The target is diaminopimelate epimerase from Thermotoga.

Target sequence: MCYSANGNTFLIVDNTQKRIPEEKKPDFVRENVGDLDGVIFVELVDGKYFMDYYNRDGSMAAFCGNGARAFSQYLIDRGWIKEKEFTFLSRAGEIKVIVDDSIWVRMPGVSEKKEMKVDGYEGYFVVVGVPHFVMEVKGIDELDVEKLGRDLRYKTGANVDFYEVLPDRLKVRTYERGVERETKACGTGVTSVFVVYRDKTGAKEVKIQVPGGTLFLKEENGEIFLRGDVKRCSEE

Starting binder sequence: MKKVKEVLEEYEKSGKFSYSILYGPGPQDVSDKYYVLDLLEEKPEEFFENFRKKLEFYKKYVPRDYKYLKDLYEKLKEAFENR

Modelled complex:
């Protein structure tokens, strides 16, 4: 079945009966993925669901946040999970999900946060799994993220997240370390922005617009959760 | 730290390794290599303790890949000790 999460597309394959051997998975992916971004095999390990994610080229990946939401929606649609709160396994570890009208996936916690000034730009160095330099701006749509983001990325060693506060949402643009360009969305980036915004304003939930679409962040019981869209590919 | 970087790059080329394995769900795979190097430089004991906890998870839940990740641990620890 095909699922889309914020434009990321997955073929989800029920392998709970072990019909596809592990050694055959890369070839299965290459033969069946078509134009989709990847394949998620649904496995059972020690009575727990396991998200086994493969990129379209047949290589394994440890985690994909969009994939985690798609996987969760698949389990719900199959009627295999009915609880409002559950976990599943991945190569990156245990993934916690809460379900209300939407699917929320737990993000990494904040392990470091400090104010930082770089070349007269003021912001925050925040670690949410990986480091982010977070900076509030005005006129984010006119910002040269490629130029400024590259400079700040080298000087901080971090991913660089720019955000602008609007009446009903934040806009976020991210220059990703390692990719070395602006990307359409960064899950830990928007989480890092939320942490800065929450600490300034007391907000417990926020709508975030990124180039790749709309995401929502909330805090519940000291944990941060992210949601975005999820649908069957034919439901656009 | 050159030897450490070479070990990480070797395992990255295999297509069987993602840096997010070491630190849970989160960021783009490509960006994690430099953070791993930063942690090894600043907090090596904490890094290896967390890595050992990940090995326990793999032994229980991802036994297919446990030996591979354990080999990475041993090679990375050796490279770090000889930095």
């Amino acid at each position: 079945m095909c699922y889309s999460a914020n434009g990321n597309t997955f073929l989800i394959v029920d392998n709970t009966q072990k019909r596809i051997p592990e050694e055959k998975k890369p070839d299965f992916v290459r033969e069946n993925v078509g134009d989709l971004d990847g394949v998620i095999f649904v496995e059972l390990v020690d009575g727990k669901y396991f998200m086994d994610y493969y990129n379209r080229d047949g290589s394994m990946a440890a985690f994909c946040g969009n994939g985690a939401r798609a996987f969760s929606q698949y389990l719900i649609d199959r009627g295999w999970i009915k609880e409002k709160e559950f976990t599943f396994l991945s190569r990156a570890g245990e993934i916690k999900v809460i379900v209300d009208d939407s699917i929320w996936v737990r993000m990494p916690g904040v392990s470091e946060k400090k104010e930082m000034k770089v070349d007269g730009y003021e912001g925050y160095f925040v670690v949410v799994g990986v480091p982010h330099f977070v900076m509030e701006v005005k006129g984010i749509d006119e910002l040269d993220v490629e130029k400024l983001g590259r400079d700040l990325r080298y000087k901080t060693g971090a991913n660089v997240d720019f955000y602008e506060v609007l009446p009903d949402r934040l806009k976020v643009r991210t220059y990703e370390r390692g990719v070395e360009r602006e990307t359409k969305a960064c899950g830990t980036g928007v989480t890092s922005v939320f942490v800065v915004y929450r600490d300034k304003t007391g907000a417990k939930e926020v709508k975030i617009q990124v180039p790749g679409g709309t995401l929502f962040l909330k805090e519940e019981n000291g944990e941060i959760f992210l949601r975005g869209d999820v649908k069957r590919c034919s439901e656009e | 730290m050159k030897k450490v970087k070479e070990v990480l790059e070797e395992y990255e080329k295999s297509g069987k390794f993602s840096y997010s394995i070491l630190y849970g769900p989160g960021p783009q795979d490509v960006s994690d290599k430099y953070y791993v190097l930063d942690l090894l430089e600043e907090k090596p004991e904490e890094f290896f303790e967390n890595f050992r906890k990940k090995l326990e998870f793999y032994k229980k839940y991802v036994p297919r890949d446990y030996k591979y990740l354990k080999d990475l641990y041993e090679k990375l620890k050796e490279a770090f000790e000889n930095r």

All structures and binding outcomes described here were computed, and none was measured in an experiment.

## Round 1: I21F

The edit I21F, in the binder's second helix, left predicted binding essentially unchanged. Isoleucine had rested against target A62, whereas phenylalanine only grazed target R91. Elsewhere, binder P27 gained a contact with target M107, so small losses and gains may have cancelled. The starting sequence remained the working design.

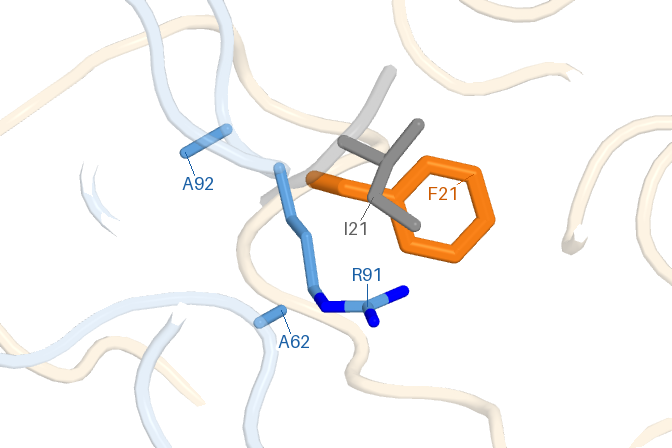
I21F is shown near target A62, R91 and A92, with the old side chain gray, the new one orange and target residues blue. In every panel, a dashed line is a polar contact in that particular model; a bond that most other predictions lack is treated as absent in the text.

## Round 2: Y61K and R64N

With Y61K and R64N, predicted binding was weaker, and the pair was dropped. In the binder's fourth helix, Y61 had lain against target V45, K48 and L89, while R64 in the following loop had formed a salt bridge with target E22. The variant could not be placed reliably on the target, so its contacts are unknown. Losing an aromatic ring from a largely nonpolar patch is one plausible cause.

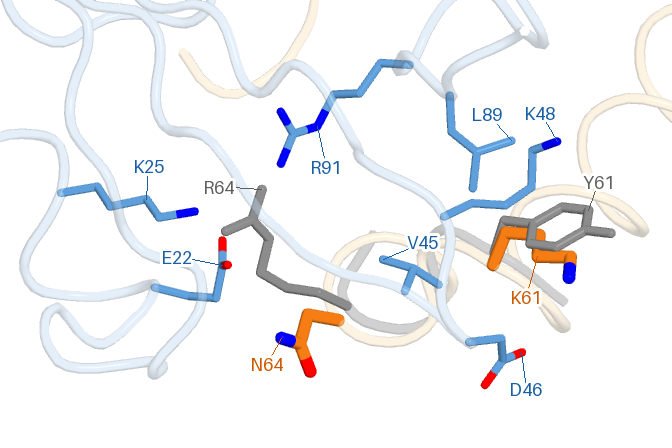
Y61K and R64N are shown with target E22, V45, K48, L89 and R91.

## Round 3: R64W

Predicted binding was about the same after R64W. Tryptophan gave up the salt bridge but packed against target E22 and V45, and it removed a positive charge from beside target R91. Binder Y58 lost its hydrogen bond to the R91 backbone. The salt bridge therefore seemed replaceable, but the edit was not kept.

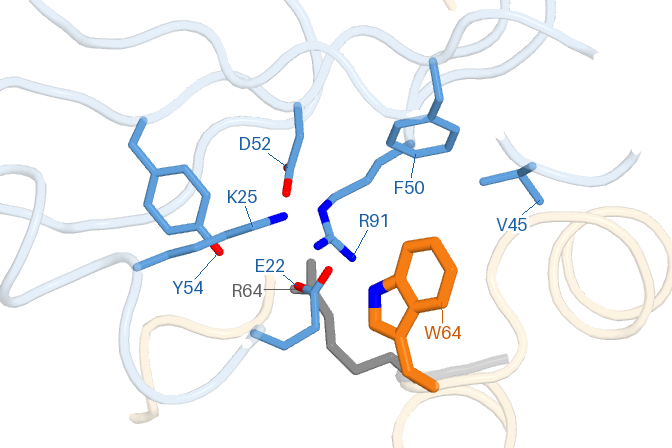
R64W is shown with target E22, V45, F50 and R91.

## Round 4: S18D

S18D, in a binder loop, improved predicted binding. Serine had hardly reached target A62, but aspartate packed against it and hydrogen-bonded to its backbone. A carboxylate is a good acceptor for a backbone NH, which probably helped fasten the two loops together. This variant became the working design.

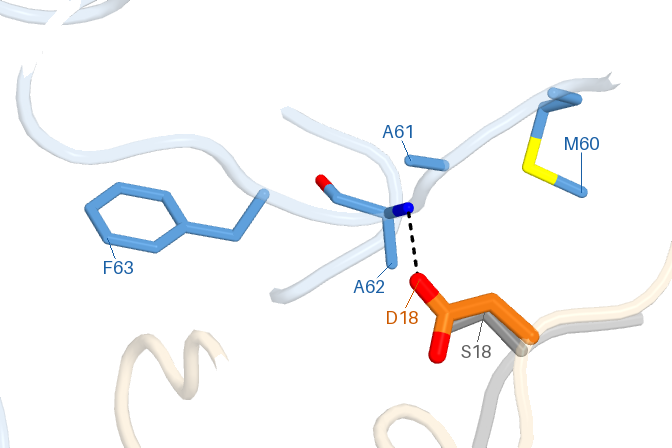
S18D is shown beside target M60, A61, A62 and F63.

## Round 5: I21G, Y34N, V62Y and R64S

The predicted effect of I21G, Y34N, V62Y and R64S was negative, and the binder adopted a different pose. Binder residue 62 left target F50 for P131, R177 and the backbone of G157. Glycine 21 lost target A62, and neither N34 nor S64 held a steady contact. With the whole interface rearranged, no single edit could be blamed, and none was retained.

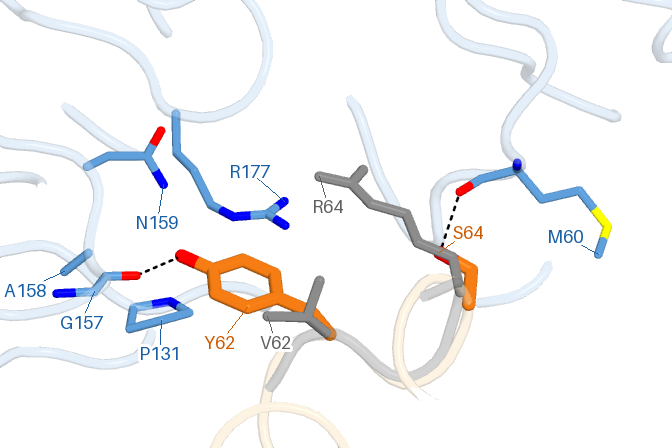
V62Y and R64S are shown with target P131, G157 and R177, with the old binder laid onto the new pose.

## Round 6: D38L

The D38L variant was predicted to bind more weakly. From the binder's third helix, D38 had formed a salt bridge with target R177, and leucine found no lasting partner. Although leucine suits a helix, it cannot pair with arginine's charge, which likely explains the loss. The working design kept D38.

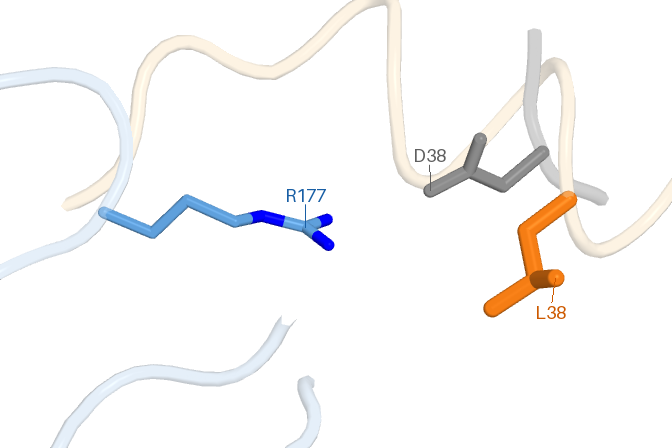
D38L is shown with target R177.

## Round 7: Q28V and F57N

Together, Q28V and F57N reduced predicted binding and were discarded. Valine at binder loop position 28 kept the contact with target G129 and added T188. In the fourth helix, however, F57 had covered target L89 and G93, and the smaller, polar asparagine made no steady contact. That lost packing seemed the likelier cause, though the edits were not separated.

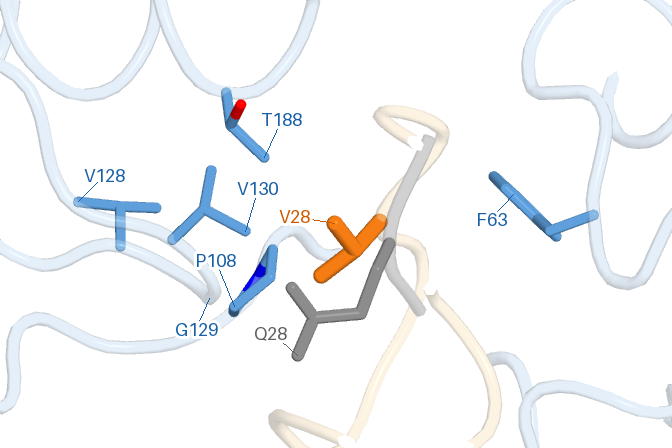
Q28V is shown with target F63, G129, V130 and T188.

## Round 8: P27V

Predicted binding was stronger with P27V. Proline had touched target F63, whereas valine settled against G129 and T188. Its binder neighbours gained too: P25 packed against target A92 and G93, and Q28 hydrogen-bonded to the backbone of target G65. Releasing proline's backbone constraint while keeping a compact nonpolar side chain may have let the loop seat better. V27 joined the working design.

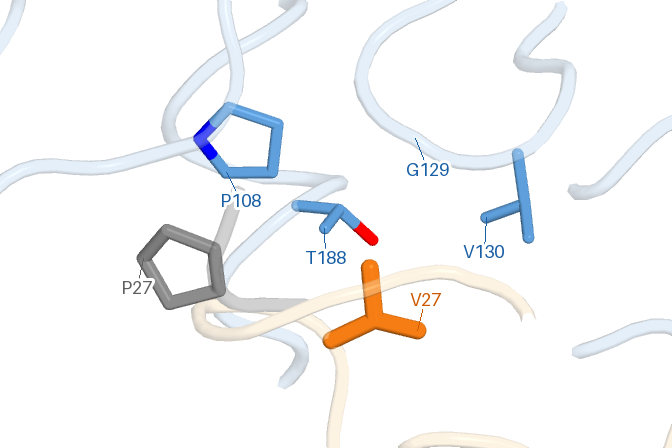
P27V is shown with target P108, G129, V130 and T188, with the old binder laid onto the new pose.

## Round 9: V27E and D65E

V27E with D65E was expected to reduce affinity sharply. Glutamate 27 only brushed target F63 and T188, and binder Q28 lost its hold on target C64 and G65. At binder position 65, the salt bridge to target R91 gave way to a contact with M60. A charge probably suited valine's snug site poorly, but either edit could have contributed. Both were set aside.

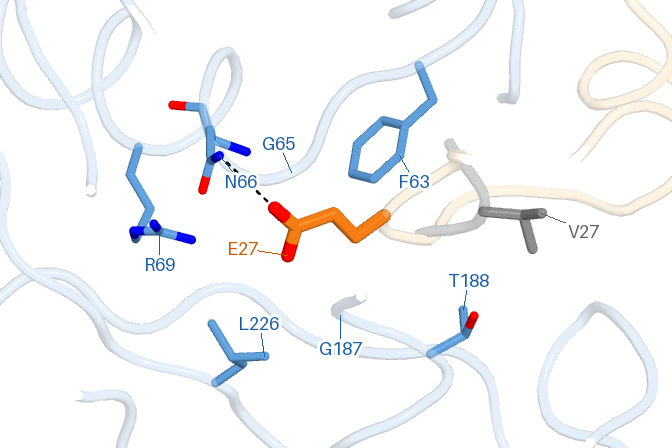
V27E is shown with target F63, G65, N66 and T188.

## Round 10: I21Q, G26L, D38H and F57Y

The combination of I21Q, G26L, D38H and F57Y made predicted binding much weaker. Tyrosine 57 preserved the packing on target L89 and G93 and added hydrogen bonds to the S90 and G93 backbone. However, H38 lost the salt bridge to target R177, and Q21 lost target A62. Leucine 26 reached target F63 and I95, possibly crowding its own loop, since binder P25 came off F63. The set was rejected, although such a group can conceal a useful edit.

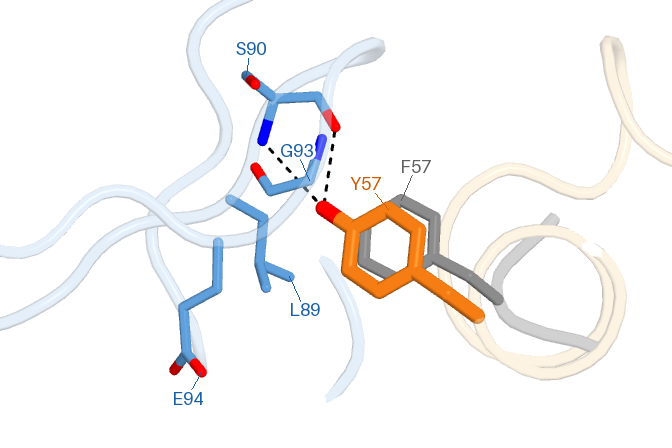
F57Y is shown with target L89, S90, G93 and E94.

## Round 11: F17Q and S20A

After F17Q and S20A, predicted binding was reduced. Binder F17 had lightly touched target M60, and S20, in the second helix, had packed against target A62. Neither replacement kept a steady contact, and binder Y34 lost its packing on target R177. Even modest contacts along this target loop may matter, and the working design stayed as it was.

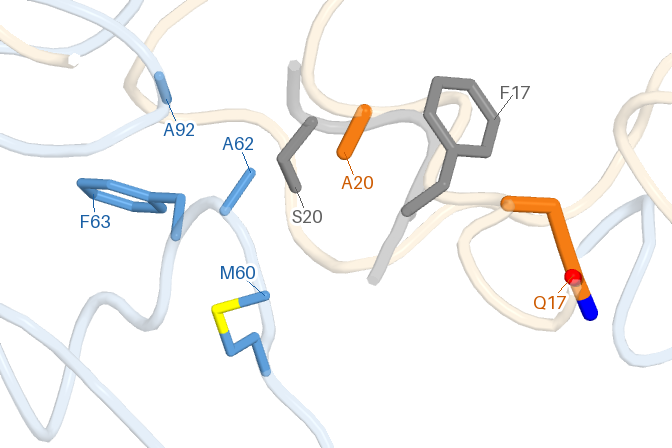
S20A and F17Q are shown with target M60, A62, F63 and A92.

## Round 12: Y23W, G26K, Q28N and Y35F

Y23W, G26K, Q28N and Y35F had a strongly negative predicted effect. Phenylalanine 35 retained tyrosine's packing on target V130 and P131, while W23 shifted from V130 to G129 and K26 met target P108. The shorter N28 lost target C64 and the hydrogen bond to G65. Binder P25 and V27 also shed contacts, suggesting that the loop had been unseated. Nothing was carried forward.

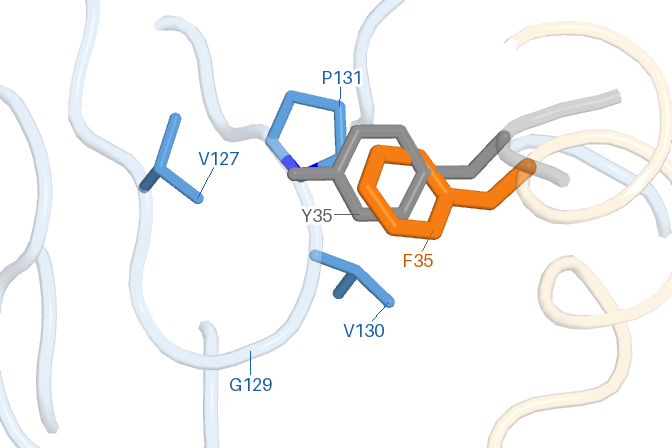
Y35F is shown with target V127, G129, V130 and P131.

## Round 13: P25L

With P25L alone, the binder was predicted to bind far more weakly. Proline had nestled against target F63, A92 and G93, but leucine made no steady contact. Binder V27 also lost target T188, and Q28 lost target C64 and G65. Proline's compact ring probably both fitted the site and shaped the loop for its neighbours, so P25 stayed.

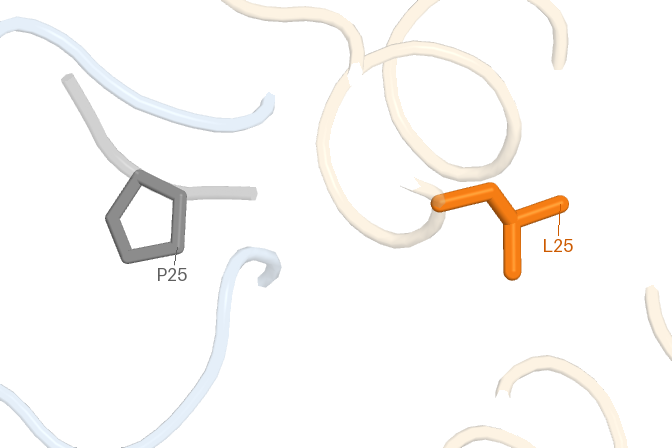
P25L is shown with the old binder laid onto the new pose and no target residue close enough to draw.

## Round 14: P25S, Q28F, S31F and Y35F

Predicted binding fell steeply with P25S, Q28F, S31F and Y35F. Serine 25 only skimmed target A92 and P108. The phenylalanines all found packing: F28 on target G65, V105 and M107, F31 on V130, and F35 on P131 and R177. Yet binder positions 28 and 31 lost their hydrogen bonds to the backbone of target G65 and V179. New contacts apparently could not make up for disturbing the loop, and the set was dropped.

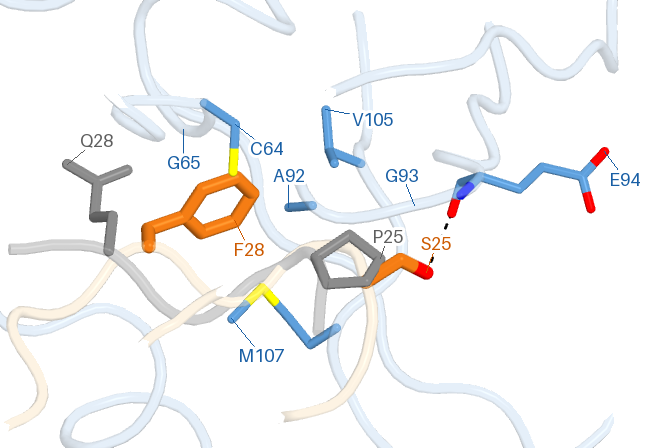
Q28F and P25S are shown with target G65, A92, G93, V105 and M107.

## Round 15: Q28E and V30N

The loop edits Q28E and V30N were expected to enhance affinity. Like glutamine, E28 packed against target F63 and C64 and hydrogen-bonded to the G65 backbone. Binder residue 30 had no steady contact before or after. The contacts therefore did not explain the gain, although a charged acceptor might hold a backbone NH more firmly. Both edits entered the working design.

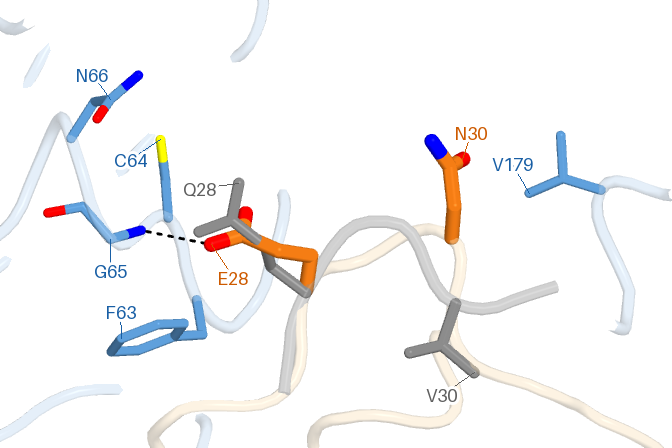
Q28E and V30N are shown with target F63, C64, G65 and V179.

## Round 16: F57T

F57T greatly reduced predicted binding and was not kept. Threonine lost the ring's packing on target L89 and G93, while binder Y61 came away from target K48 and binder E28 from target F63. This single edit supported the suspicion from round 7 that a small polar side chain cannot cover this patch.

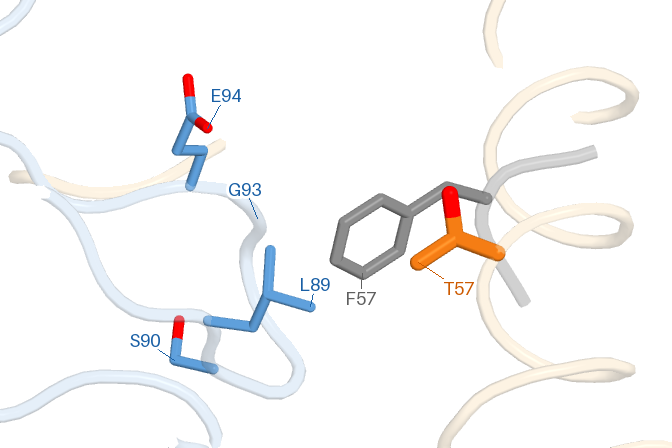
F57T is shown with target L89, S90, G93 and E94.

## Round 17: K5L, F57Y, R64Q and D65A

The predicted effect of K5L, F57Y, R64Q and D65A was positive. As in round 10, Y57 kept the aromatic packing and added hydrogen bonds to the backbone of target S90 and G93. Q64 still touched target E22 and no longer put a positive charge near target R91, though both Q64 and A65 gave up salt bridges. Position 5, in the first helix, made no steady contact either way, while binder N30 gained a backbone hydrogen bond with target V179. Tyrosine was a plausible contributor, but was never tested alone. All four edits were carried forward.

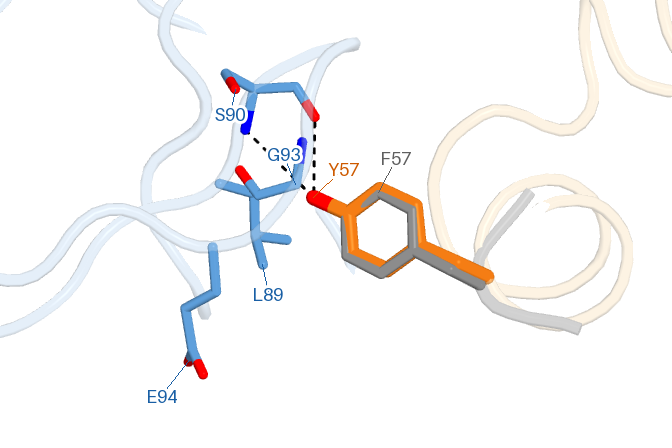
F57Y is shown beside target L89, S90, G93 and E94.

## Round 18: V27M

Predicted binding was much weaker with V27M. Methionine touched the same target residues as valine: G129, V130 and T188. However, binder E28 lost target F63, and binder N30 lost its backbone bond with target V179. The longer, more flexible side chain may have displaced the loop, and V27 was retained.

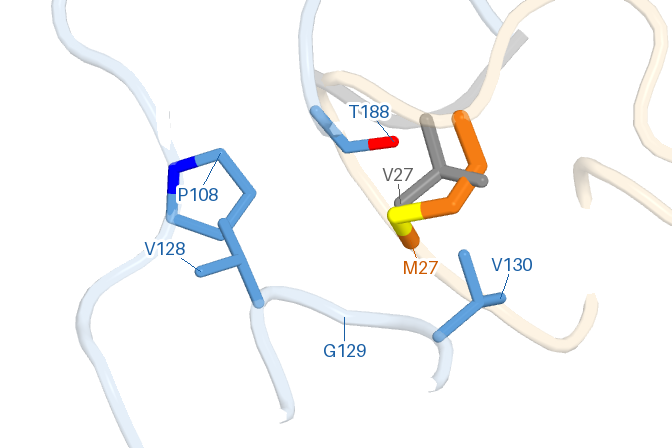
V27M is shown with target P108, G129, V130 and T188.

## The final design

The best design came from round 17 and was predicted to bind far more tightly than the start, with a confidently modelled interface. It carried K5L, S18D, P27V, Q28E, V30N, F57Y, R64Q and D65A.

Final binder sequence: MKKVLEVLEEYEKSGKFDYSILYGPGVEDNSDKYYVLDLLEEKPEEFFENFRKKLEYYKKYVPQAYKYLKDLYEKLKEAFENR

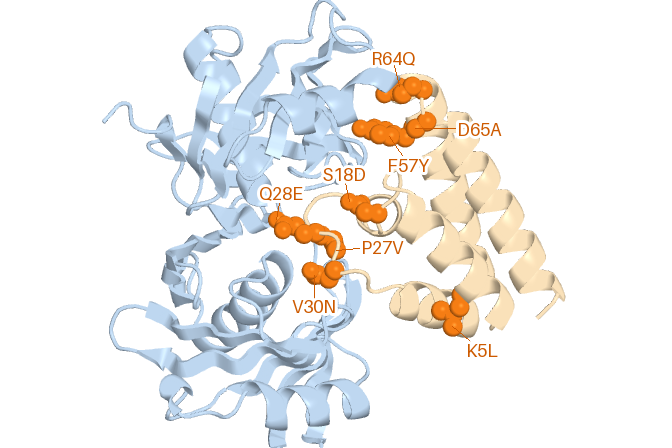
The final complex is shown with the target pale blue, the binder pale orange and side chains that differ from the start as orange spheres.

The predictions favored a closely fitted binder loop, with proline at 25 against target F63, A92 and G93, and compact valine at 27 against target G129, V130 and T188. They also favored acidic side chains at binder positions 18 and 28, bonding to the backbone of target A62 and G65, and at 38, pairing with target R177.

Aromatic rings carried much of the remaining modelled interface. Binder Y23 and Y35 covered target V130, Y58 lay on target R91, and Y61 met target V45, K48 and L89. Position 57 called for a ring over target L89 and G93, with tyrosine also able to bond to the backbone.

The salt bridges from binder positions 64 and 65 appeared dispensable. The predictions argued against replacing P25, lengthening the side chain at 27, removing the acid at 38, or putting a small polar residue at 57.